# Reshaping a nanobody against GDP-mannose pyrophosphatase

The nanobody covered a surface of an alphaproteobacterial GDP-mannose pyrophosphatase where a helix lay beside an exposed β-strand. The strand offered backbone hydrogen bonds, while nonpolar side chains lined the seam between it and the helix. All structures and binding effects described here were computed rather than measured, and may be mistaken.

Target sequence: MRDRVPDPGERPPVTDQTPDIVATATRVTYENRWMRVREDAIRRRDGSPGIYGVVEKDDFTLVVPIHDDGSVELVQQYRYPVGERLWEFPMGMWGPRGTDPLVVAAHELREETGLVATHLRHVGTMFEAPGTMNQGAHIVLATGLTRGEAALETEEQDLISRRIPRPEFDRMIRDGEIRDAITMAAWGLLLVKGLVKP

Starting nanobody: DVQLVESGGGLVQPGGSLRLSCAASGFAISENIVGWFRQAPGKEREFIGAIDGKIGKIFYAVSEKGRFTISRDNSKNTLYLQMNSLRPEDTAVYYCAALLSDPELGEMTLYWGQGTLVTVSS

Modelled complex:
Amino acid sequence: MRDRVPDPGERPPVTDQTPDIVATATRVTYENRWMRVREDAIRRRDGSPGIYGVVEKDDFTLVVPIHDDGSVELVQQYRYPVGERLWEFPMGMWGPRGTDPLVVAAHELREETGLVATHLRHVGTMFEAPGTMNQGAHIVLATGLTRGEAALETEEQDLISRRIPRPEFDRMIRDGEIRDAITMAAWGLLLVKGLVKP
Amino acid sequence: DVQLVESGGGLVQPGGSLRLSCAASGFAISENIVGWFRQAPGKEREFIGAIDGKIGKIFYAVSEKGRFTISRDNSKNTLYLQMNSLRPEDTAVYYCAALLSDPELGEMTLYWGQGTLVTVSS
């Protein structure tokens, strides 16, 4: 097995690098232009066999837009799998696979909200649901906001954006009006990193 | 070194037209988001519009009513702002700006030109 070269600043694990679970066979069970579903035959460290279902999706970028007064920009759109409109930070994909997340952030922010950020900062990454899918997210902080024309895609025609004062945003989370997990996780990351006031 | 140099400002009568130029060096307009801002006396800096150089898409501030047109000449690495039907309220310093990456910091920020003054007065 070839060792993974760590990213700059990353420390290699000090433990055994043998995976706890290895695939012995793989079968794609469903695929469309947005996702691929596979079922793997697996072997655990103790030699026991099993299966694991995996949803594969490309990473996306989530943008946290913060206005000079501390207000945030949220979007609301219909989320077909849950049958509801959810308040979220702007997120999506843009350009070819491998496009710089900062470039993706600038484009998604402008297209969904019309906002142009004068400063964008990559603040971290996270996984969406690593027990079932390999999809990750890049978290980008956007500041120095000015408003231009939005450019919604066909799939986003129901999407609206709104500037939310910080106390209202806090209340929306407290009262369960915001139920998108990655929106709340991104905010939590910013809070712990000290990039926004508690 | 990144530089943005605006030119073409000056005094113009109400109803007149003016074309601003922004000559860029140290980066390619064809690969970056580059745009125009203005700052009227005593006011905050205001977005006018920009071009996404890589895909060629132009977008304008919501308040823009079609009097201003952005264009570029990639062979000269120059961005333009055509301003028509000028009004006294358009009096401002006009800035060219580019959103550029700093890979060492993991950030993108606007780099600004020095600005060119446009005065609309009878």
């Amino acid at each position: 097995m070839r060792d993974r070269v760590p990213d700059p600043g990353e420390r290699p694990p000090v433990t055994d690098q043998t995976p706890d679970i290895v695939a012995t066979a793989t079968r794609v069970t469903y695929e469309n232009r947005w996702m691929r579903v596979r079922e793997d035959a697996i072997r655990r460290r103790d030699g026991s066999p099993g299966i694991y279902g995996v949803v594969e999706k490309d990473d996306f970028t989530l943008v946290v837009p913060i206005h000079d007064d501390g207000s945030v920009e949220l979007v609301q759109q219909y989320r077909y799998p849950v049958g509801e409109r959810l308040w979220e930070f702007p997120m999506g994909m843009w350009g070819p696979r491998g496009t710089d997340p900062l470039v993706v952030a600038a484009h998604e922010l402008r297209e969904e909200t019309g906002l142009v950020a004068t400063h964008l900062r990559h603040v971290g990454t996270m996984f969406e649901a690593p027990g079932t899918m390999n999809q990750g997210a890049h978290i980008v902080l956007a500041t120095g906001l000015t408003r231009g024309e939005a450019a919604l895609e066909t799939e986003e025609q129901d999407l609206i954006s709104r500037r939310i004062p910080r106390p209202e945003f806090d209340r929306m989370i407290r009262d369960g009006e915001i139920r998108d997990a990655i929106t709340m996780a991104a905010w939590g990351l910013l809070l712990v990193k000290g990039l926004v006031k508690p | 070194d990144v530089q943005l140099v605006e030119s073409g400002g000056g005094l113009v009568q109400p109803g007149g037209s003016l074309r601003l130029s922004c000559a860029a060096s140290g980066f390619a307009i064809s690969e970056n988001i580059v745009g125009w801002f203005r700052q009227a006396p005593g006011k905050e800096r205001e977005f006018i519009g920009a071009i996404d150089g890589k895909i060629g898409k132009i977008f304008y501030a919501v308040s823009e009513k079609g009097r201003f047109t952005i264009s570029r000449d990639n062979s000269k690495n120059t961005l333009y702002l055509q301003m028509n039907s000028l009004r006294p309220e358009d009096t401002a310093v006009y800035y060219c700006a580019a959103l550029l990456s700093d890979p060492e910091l993991g950030e993108m920020t606007l780099y600004w030109g020095q600005g060119t003054l446009v005065t609309v007065s009878s």

Residues are numbered sequentially along each chain, without an antibody numbering scheme. In the binder's CDR3 loop, Gly106, Met108 and Leu110 paired backbone to backbone with target His122, Leu120 and Thr118. CDR2 met the target helix at His107 and Arg110, along with Trp94 in a nearby loop. Each variant was compared with the parent sequence, meaning the best design up to that point.

## 1. Ser101→Asn and Leu110→Gln

In CDR3, Ser101 grazed target Asp100, while Leu110 rested on its backbone partner, target Thr118. Relative to the parent sequence, this variant probably bound far worse. No reliable complex emerged. Making position 110 polar may have cost useful packing, but the two effects could not be separated.

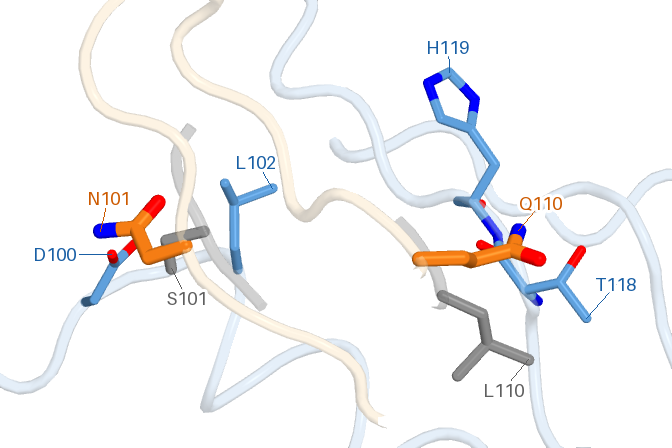
Leu110→Gln and Ser101→Asn overlaid on the parent's pose, with old side chains gray, new ones orange, and target Asp100, Leu102, Thr118 and His119 blue. Here and below, any dashes link polar atoms that lie close in one sampled model; the discussion ignores those that don't recur across predictions.

## 2. Thr109→Pro

Binder Thr109 lay against target His119, between two strand-pairing residues. In models of the complex, the proline variant bound much less favorably than the parent sequence, and its placement was uncertain. Proline restricts the backbone and lacks an amide hydrogen, so it plausibly distorted the paired stretch.

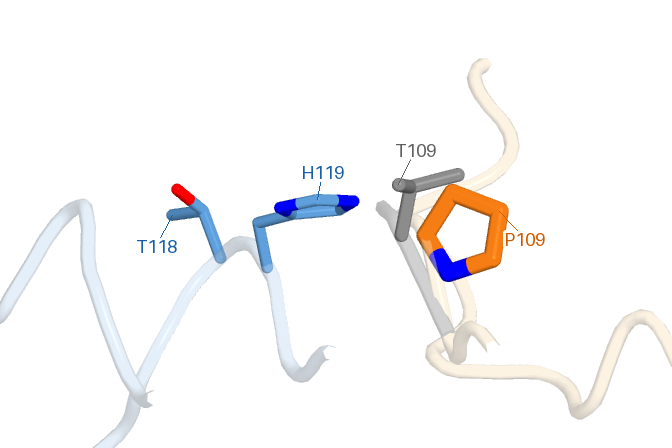
Thr109→Pro beside target Thr118 and His119.

## 3. Ser101→Tyr

Binder Ser101 made only glancing contact with target Asp100. For the tyrosine variant, predicted affinity fell steeply, and no dependable binding geometry remained. So light a contact did not explain the loss, though a bulky ring may have disturbed the shape of CDR3.

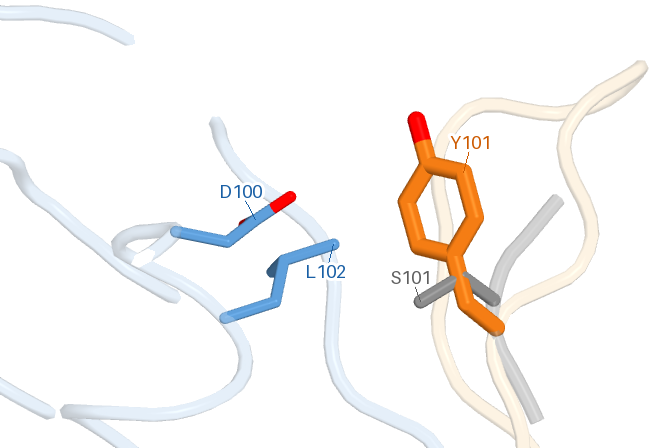
Ser101→Tyr near target Asp100 and Leu102.

## 4. Leu99→Phe and Leu110→Asn

Leu99 in CDR3 brushed target Ala106, Ala117, Thr118 and Leu120, and binder Leu110 leaned on Thr118. When both mutations were introduced, the computed verdict was severe impairment. The new contacts could not be established. A short, polar asparagine may have covered the target strand poorly, but either mutation could have been responsible.

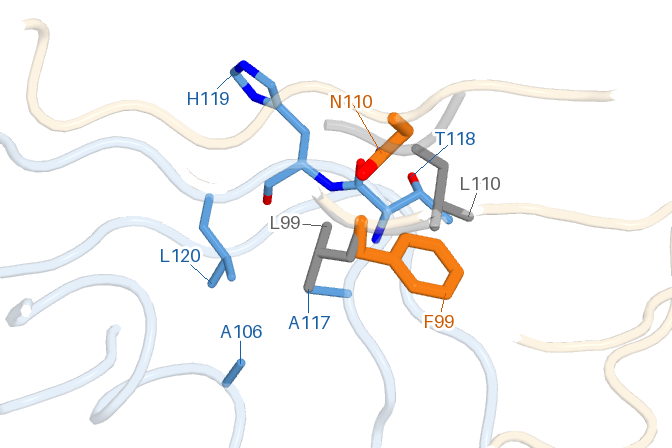
Leu99→Phe and Leu110→Asn overlaid on the parent's pose, with target Ala106, Ala117, Thr118 and Leu120.

## 5. Glu107→Ala and Leu110→Ile

Glu107 in CDR3 hydrogen-bonded to target His119 and lay against Arg121, while binder Leu110 covered target Thr118. With these mutations, predicted binding weakened sharply and the nanobody had no clear placement. Alanine could supply neither the side-chain hydrogen bond nor a negative charge near arginine, a plausible cause that was not tested alone.

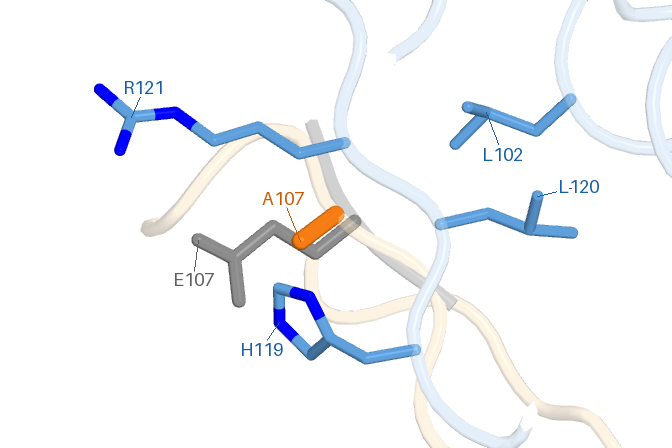
Glu107→Ala facing target His119, Leu120 and Arg121.

## 6. Ile55→Met and Met108→Phe

Ile55 in CDR2 touched target Trp94, and Met108 in CDR3 nestled among target Leu102, Val103 and Leu120. Relative to the parent sequence, the expected affinity of this variant was greatly lowered. No trustworthy structure resulted. Both replacements were nonpolar, suggesting a problem of shape at one or both sites.

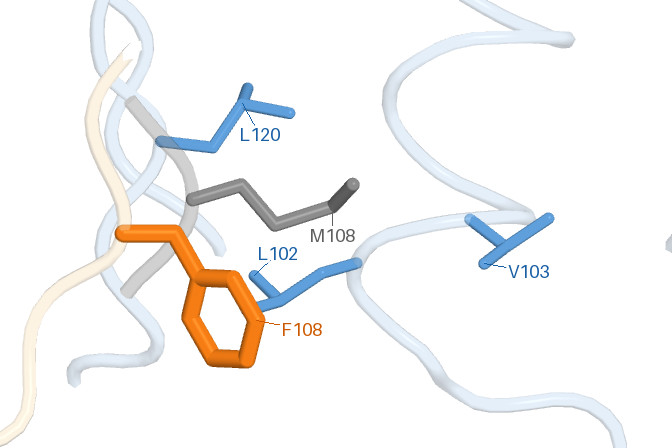
Met108→Phe among target Leu102, Val103 and Leu120.

## 7. Phe59→Gln

Phe59 in CDR2 lay against target Arg110. The glutamine variant probably bound about as well as the parent sequence, which was retained.

Gln59 hydrogen-bonded to target Arg110 and Glu111, and the nanobody shifted. It gained packing against target Val103 and Val116, but the backbone bond from binder Tyr60 to target Glu149 was among the contacts lost. Gains and losses may have cancelled.

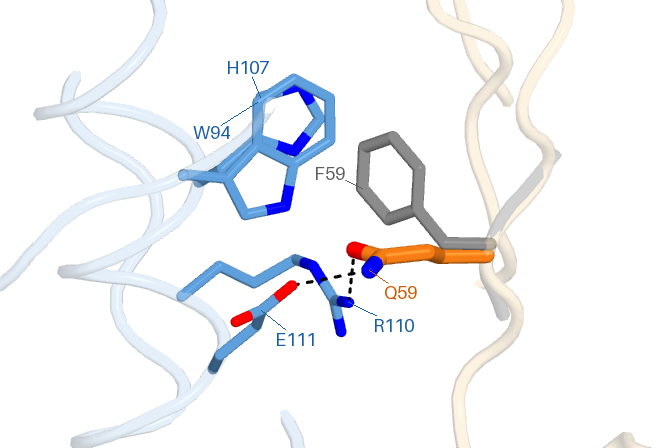
Phe59→Gln with the parent overlaid on the new pose, near target Trp94, His107, Arg110 and Glu111.

## 8. Leu99→Ile and Leu110→Tyr

Binder Leu99 skimmed the seam between helix and strand, and Leu110 sat on target Thr118. In the modelled complex, this variant bound far less favorably than the parent sequence. Its orientation was unresolved. Branching near the backbone at 99 or a large ring at 110 might have disrupted strand pairing.

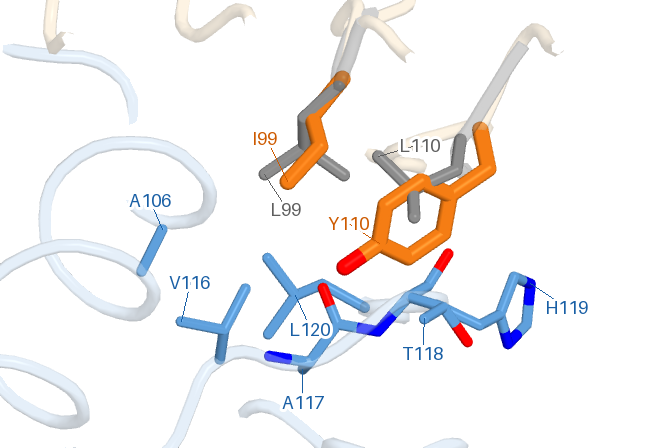
Leu99→Ile and Leu110→Tyr overlaid on the parent's pose, with target Ala106, Val116, Thr118 and Leu120.

## 9. Asp52→Lys and Ser101→Ile

Asp52 in CDR2 hydrogen-bonded to target His107, while binder Ser101 just reached target Asp100. For this variant, computed affinity dropped heavily, leaving no credible arrangement to inspect. Lysine may have brought unwelcome positive charge toward target Arg110, although replacing Ser101 had already proved costly by itself.

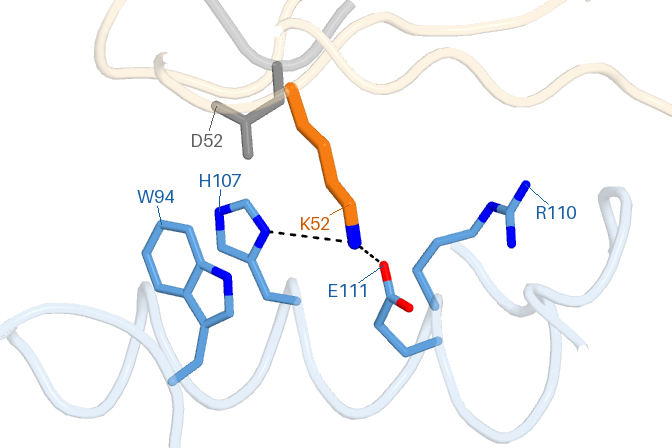
Asp52→Lys near target Trp94, His107, Arg110 and Glu111.

## 10. Met108→Phe

Binder Met108 occupied the patch formed by target Leu102, Val103 and Leu120. When phenylalanine was introduced alone, the prediction was a large impairment, with no well-defined complex. This mutation was therefore enough to account for variant 6. A flexible methionine probably fitted where a rigid ring could not.

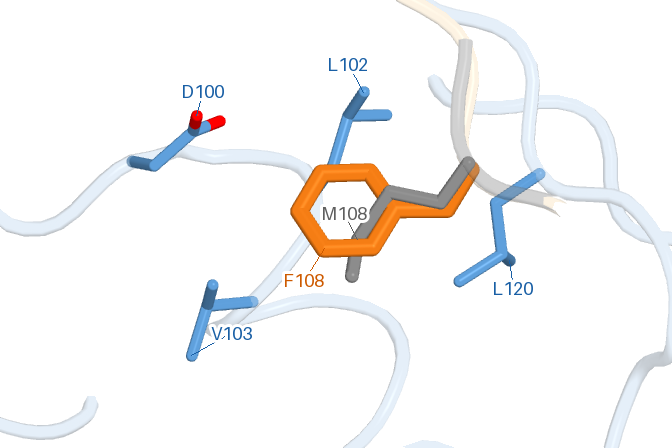
Met108→Phe with target Asp100, Leu102, Val103 and Leu120.

## 11. Asp52→Glu and Leu110→Ile

Binder Asp52 bonded to target His107, and binder Leu110 paired with target Thr118. With these mutations, predicted binding improved, and the variant became the parent sequence.

Glu52 gave up the histidine bond and lay against target Trp94, while Ile110 preserved both the backbone bond and the packing at Thr118. Glutamate's longer reach may have helped, but neither mutation was tested alone here. The tolerance for isoleucine also pointed to Glu107→Ala as the likelier problem in variant 5.

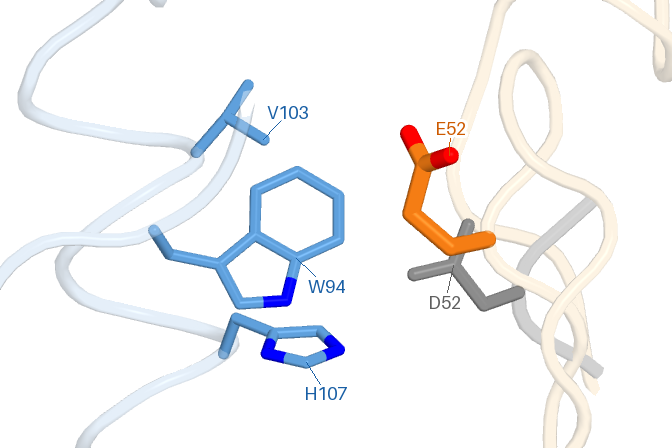
Asp52→Glu beside target Trp94, Val103 and His107.

## 12. Lys57→Ser

In the new parent sequence, Lys57 of CDR2 formed a salt bridge with target Glu111. With serine there, expected affinity was neither clearly raised nor lowered, and the mutation was not kept. Ser57 touched target Trp94 instead. That contact may have compensated, or the salt bridge may have been worth little, as is common on protein surfaces.

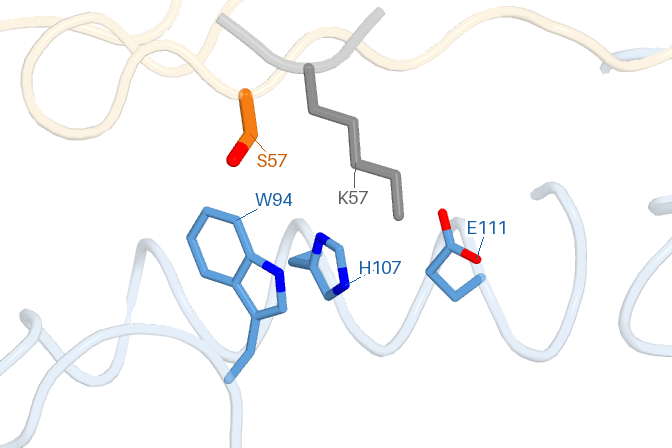
Lys57→Ser near target Trp94, His107 and Glu111.

## 13. Phe59→Glu and Ile110→His

Binder Phe59 rested on target Arg110, and binder Ile110 on target Thr118. Relative to the parent sequence, this pair probably bound much worse, and the nanobody could not be placed reliably. Unlike the neutral glutamine tolerated earlier, glutamate may have been repelled by target Glu111. Losing the aliphatic side chain at binder position 110 was equally suspect.

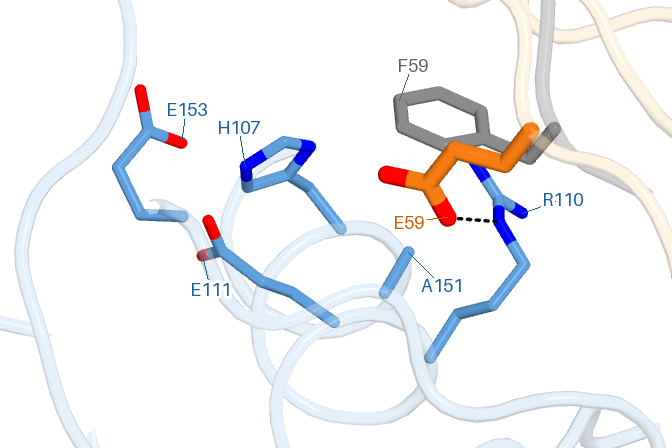
Phe59→Glu among target His107, Arg110, Glu111 and Glu153.

## 14. Ile33→Met and Glu52→Tyr

Ile33 in CDR1 grazed target Ala106, and binder Glu52 lay against target Trp94. In models of the complex, this variant bound less favorably than the parent sequence.

Met33 remained a marginal contact, Tyr52 touched target Trp94 and His107, and binder Ile55 reached target Pro96. These added contacts did not explain the decline, though losing the negative charge at 52 may have mattered.

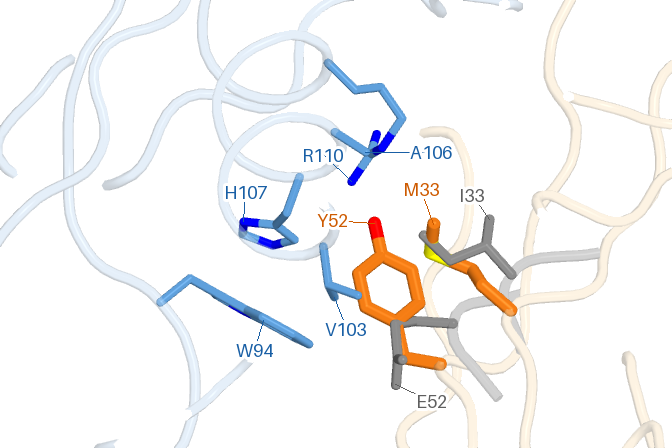
Ile33→Met and Glu52→Tyr with target Trp94, Ala106 and His107.

## 15. Met108→Ile and Thr109→Ser

Binder Met108 contacted target Leu102, Val103 and Leu120, and its neighbor Thr109 contacted target His119. For this variant, predicted affinity fell. Ile108 kept the backbone bond but no longer reached Val103, and Ser109 only brushed the target strand. The shorter side chains probably loosened the packing, though their shares of the loss were unknown.

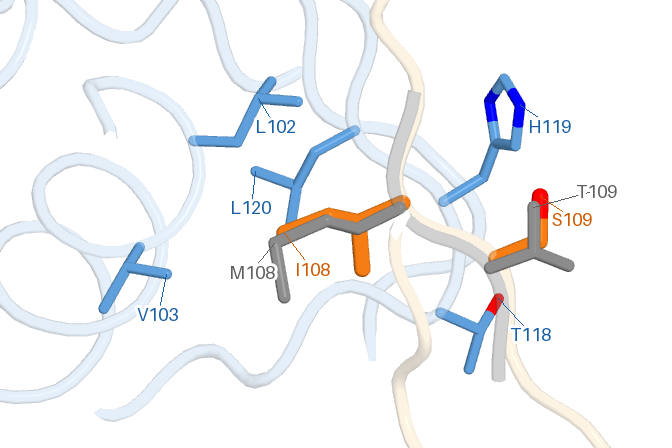
Met108→Ile and Thr109→Ser against target Leu102, Val103, His119 and Leu120.

## 16. Glu52→Asp and Leu99→Tyr

In the parent sequence, Glu52 touched target Trp94 and Leu99 touched target Leu120. When both mutations were introduced, the computed verdict was improvement, and both were carried forward.

Asp52 regained its hydrogen bond to target His107 while keeping contact with Trp94. Tyr99 lay against target Ala106, Ala117 and Leu120 and hydrogen-bonded to the Ala117 backbone. Its ring plausibly filled the seam while its hydroxyl anchored it, although this comparison alone could not divide the credit.

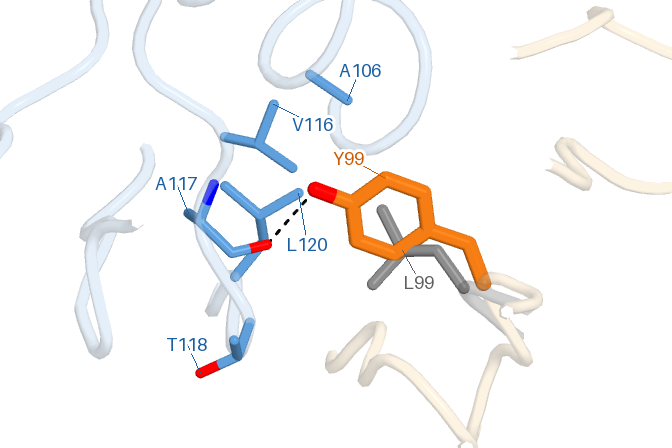
Leu99→Tyr among target Ala106, Ala117, Thr118 and Leu120.

## 17. Ile110→Leu

Binder Ile110 held target Thr118 through a backbone bond and side-chain packing. With leucine restored, predicted binding improved, and this variant became the parent sequence. Leu110 made the same contacts, so they did not explain the gain. Branching farther from the backbone may simply have allowed a better fit.

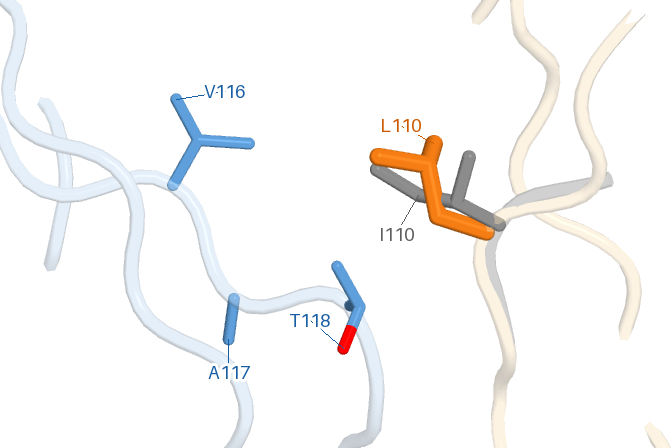
Ile110→Leu beside target Val116, Ala117 and Thr118.

## 18. Ile33→His and Glu107→Leu

Binder Ile33 now rested on target His107, while binder Glu107 bonded to target His119 and touched Arg121. Relative to the parent sequence, the expected affinity of this variant was lowered.

His33 hydrogen-bonded to target His107 and touched Val103, but binder Leu107 kept only the Arg121 contact. The nanobody shifted, and its Asp52 lost the bond to target His107. The new interactions apparently did not repay those lost, though neither mutation was isolated.

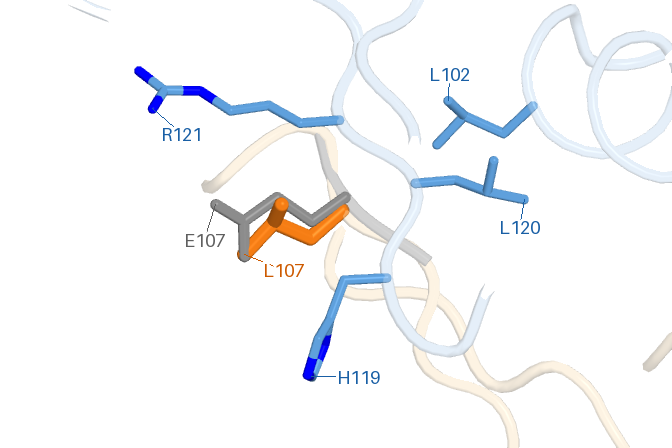
Glu107→Leu facing target His119, Leu120 and Arg121.

## What the predictions favored

The best design was variant 17: DVQLVESGGGLVQPGGSLRLSCAASGFAISENIVGWFRQAPGKEREFIGAIDGKIGKIFYAVSEKGRFTISRDNSKNTLYLQMNSLRPEDTAVYYCAAYLSDPELGEMTLYWGQGTLVTVSS

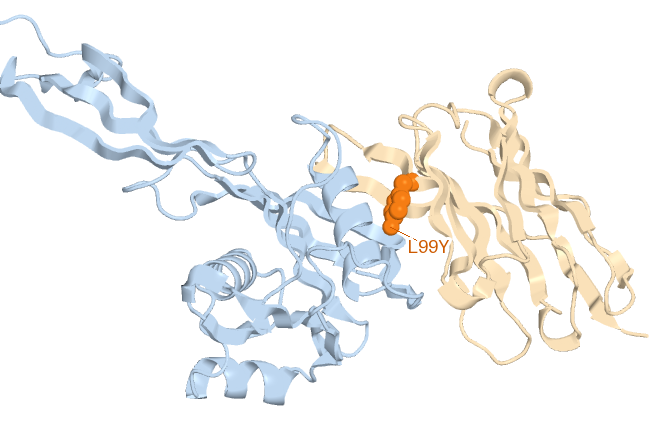
The whole final complex, with the target pale blue, the binder pale orange, and the side chain that differs from the start as orange spheres.

Because positions 52 and 110 reverted, this design differed from the start only by Leu99→Tyr. That single mutation therefore accounted for a large predicted gain, in a confidently modelled interface.

The predictions favored a CDR3 that paired with the target strand through binder residues 106, 108 and 110, with Tyr99 filling the adjacent seam and bonding to the target backbone. They preferred a flexible, nonpolar methionine at 108, an aliphatic residue at 110, ideally leucine, and glutamate at 107 facing target His119 and Arg121. In CDR2, the better designs had an acidic residue at 52, near target Trp94 and His107, while positions 57 and 59 each accepted a neutral polar replacement without benefit.

The clearest changes to avoid in the binder were proline at 109, phenylalanine at 108 and tyrosine in place of Ser101. Polar or aromatic residues at 110 and removal of the acids at 52 or 107 also accompanied weaker predicted binding, though always alongside a second mutation.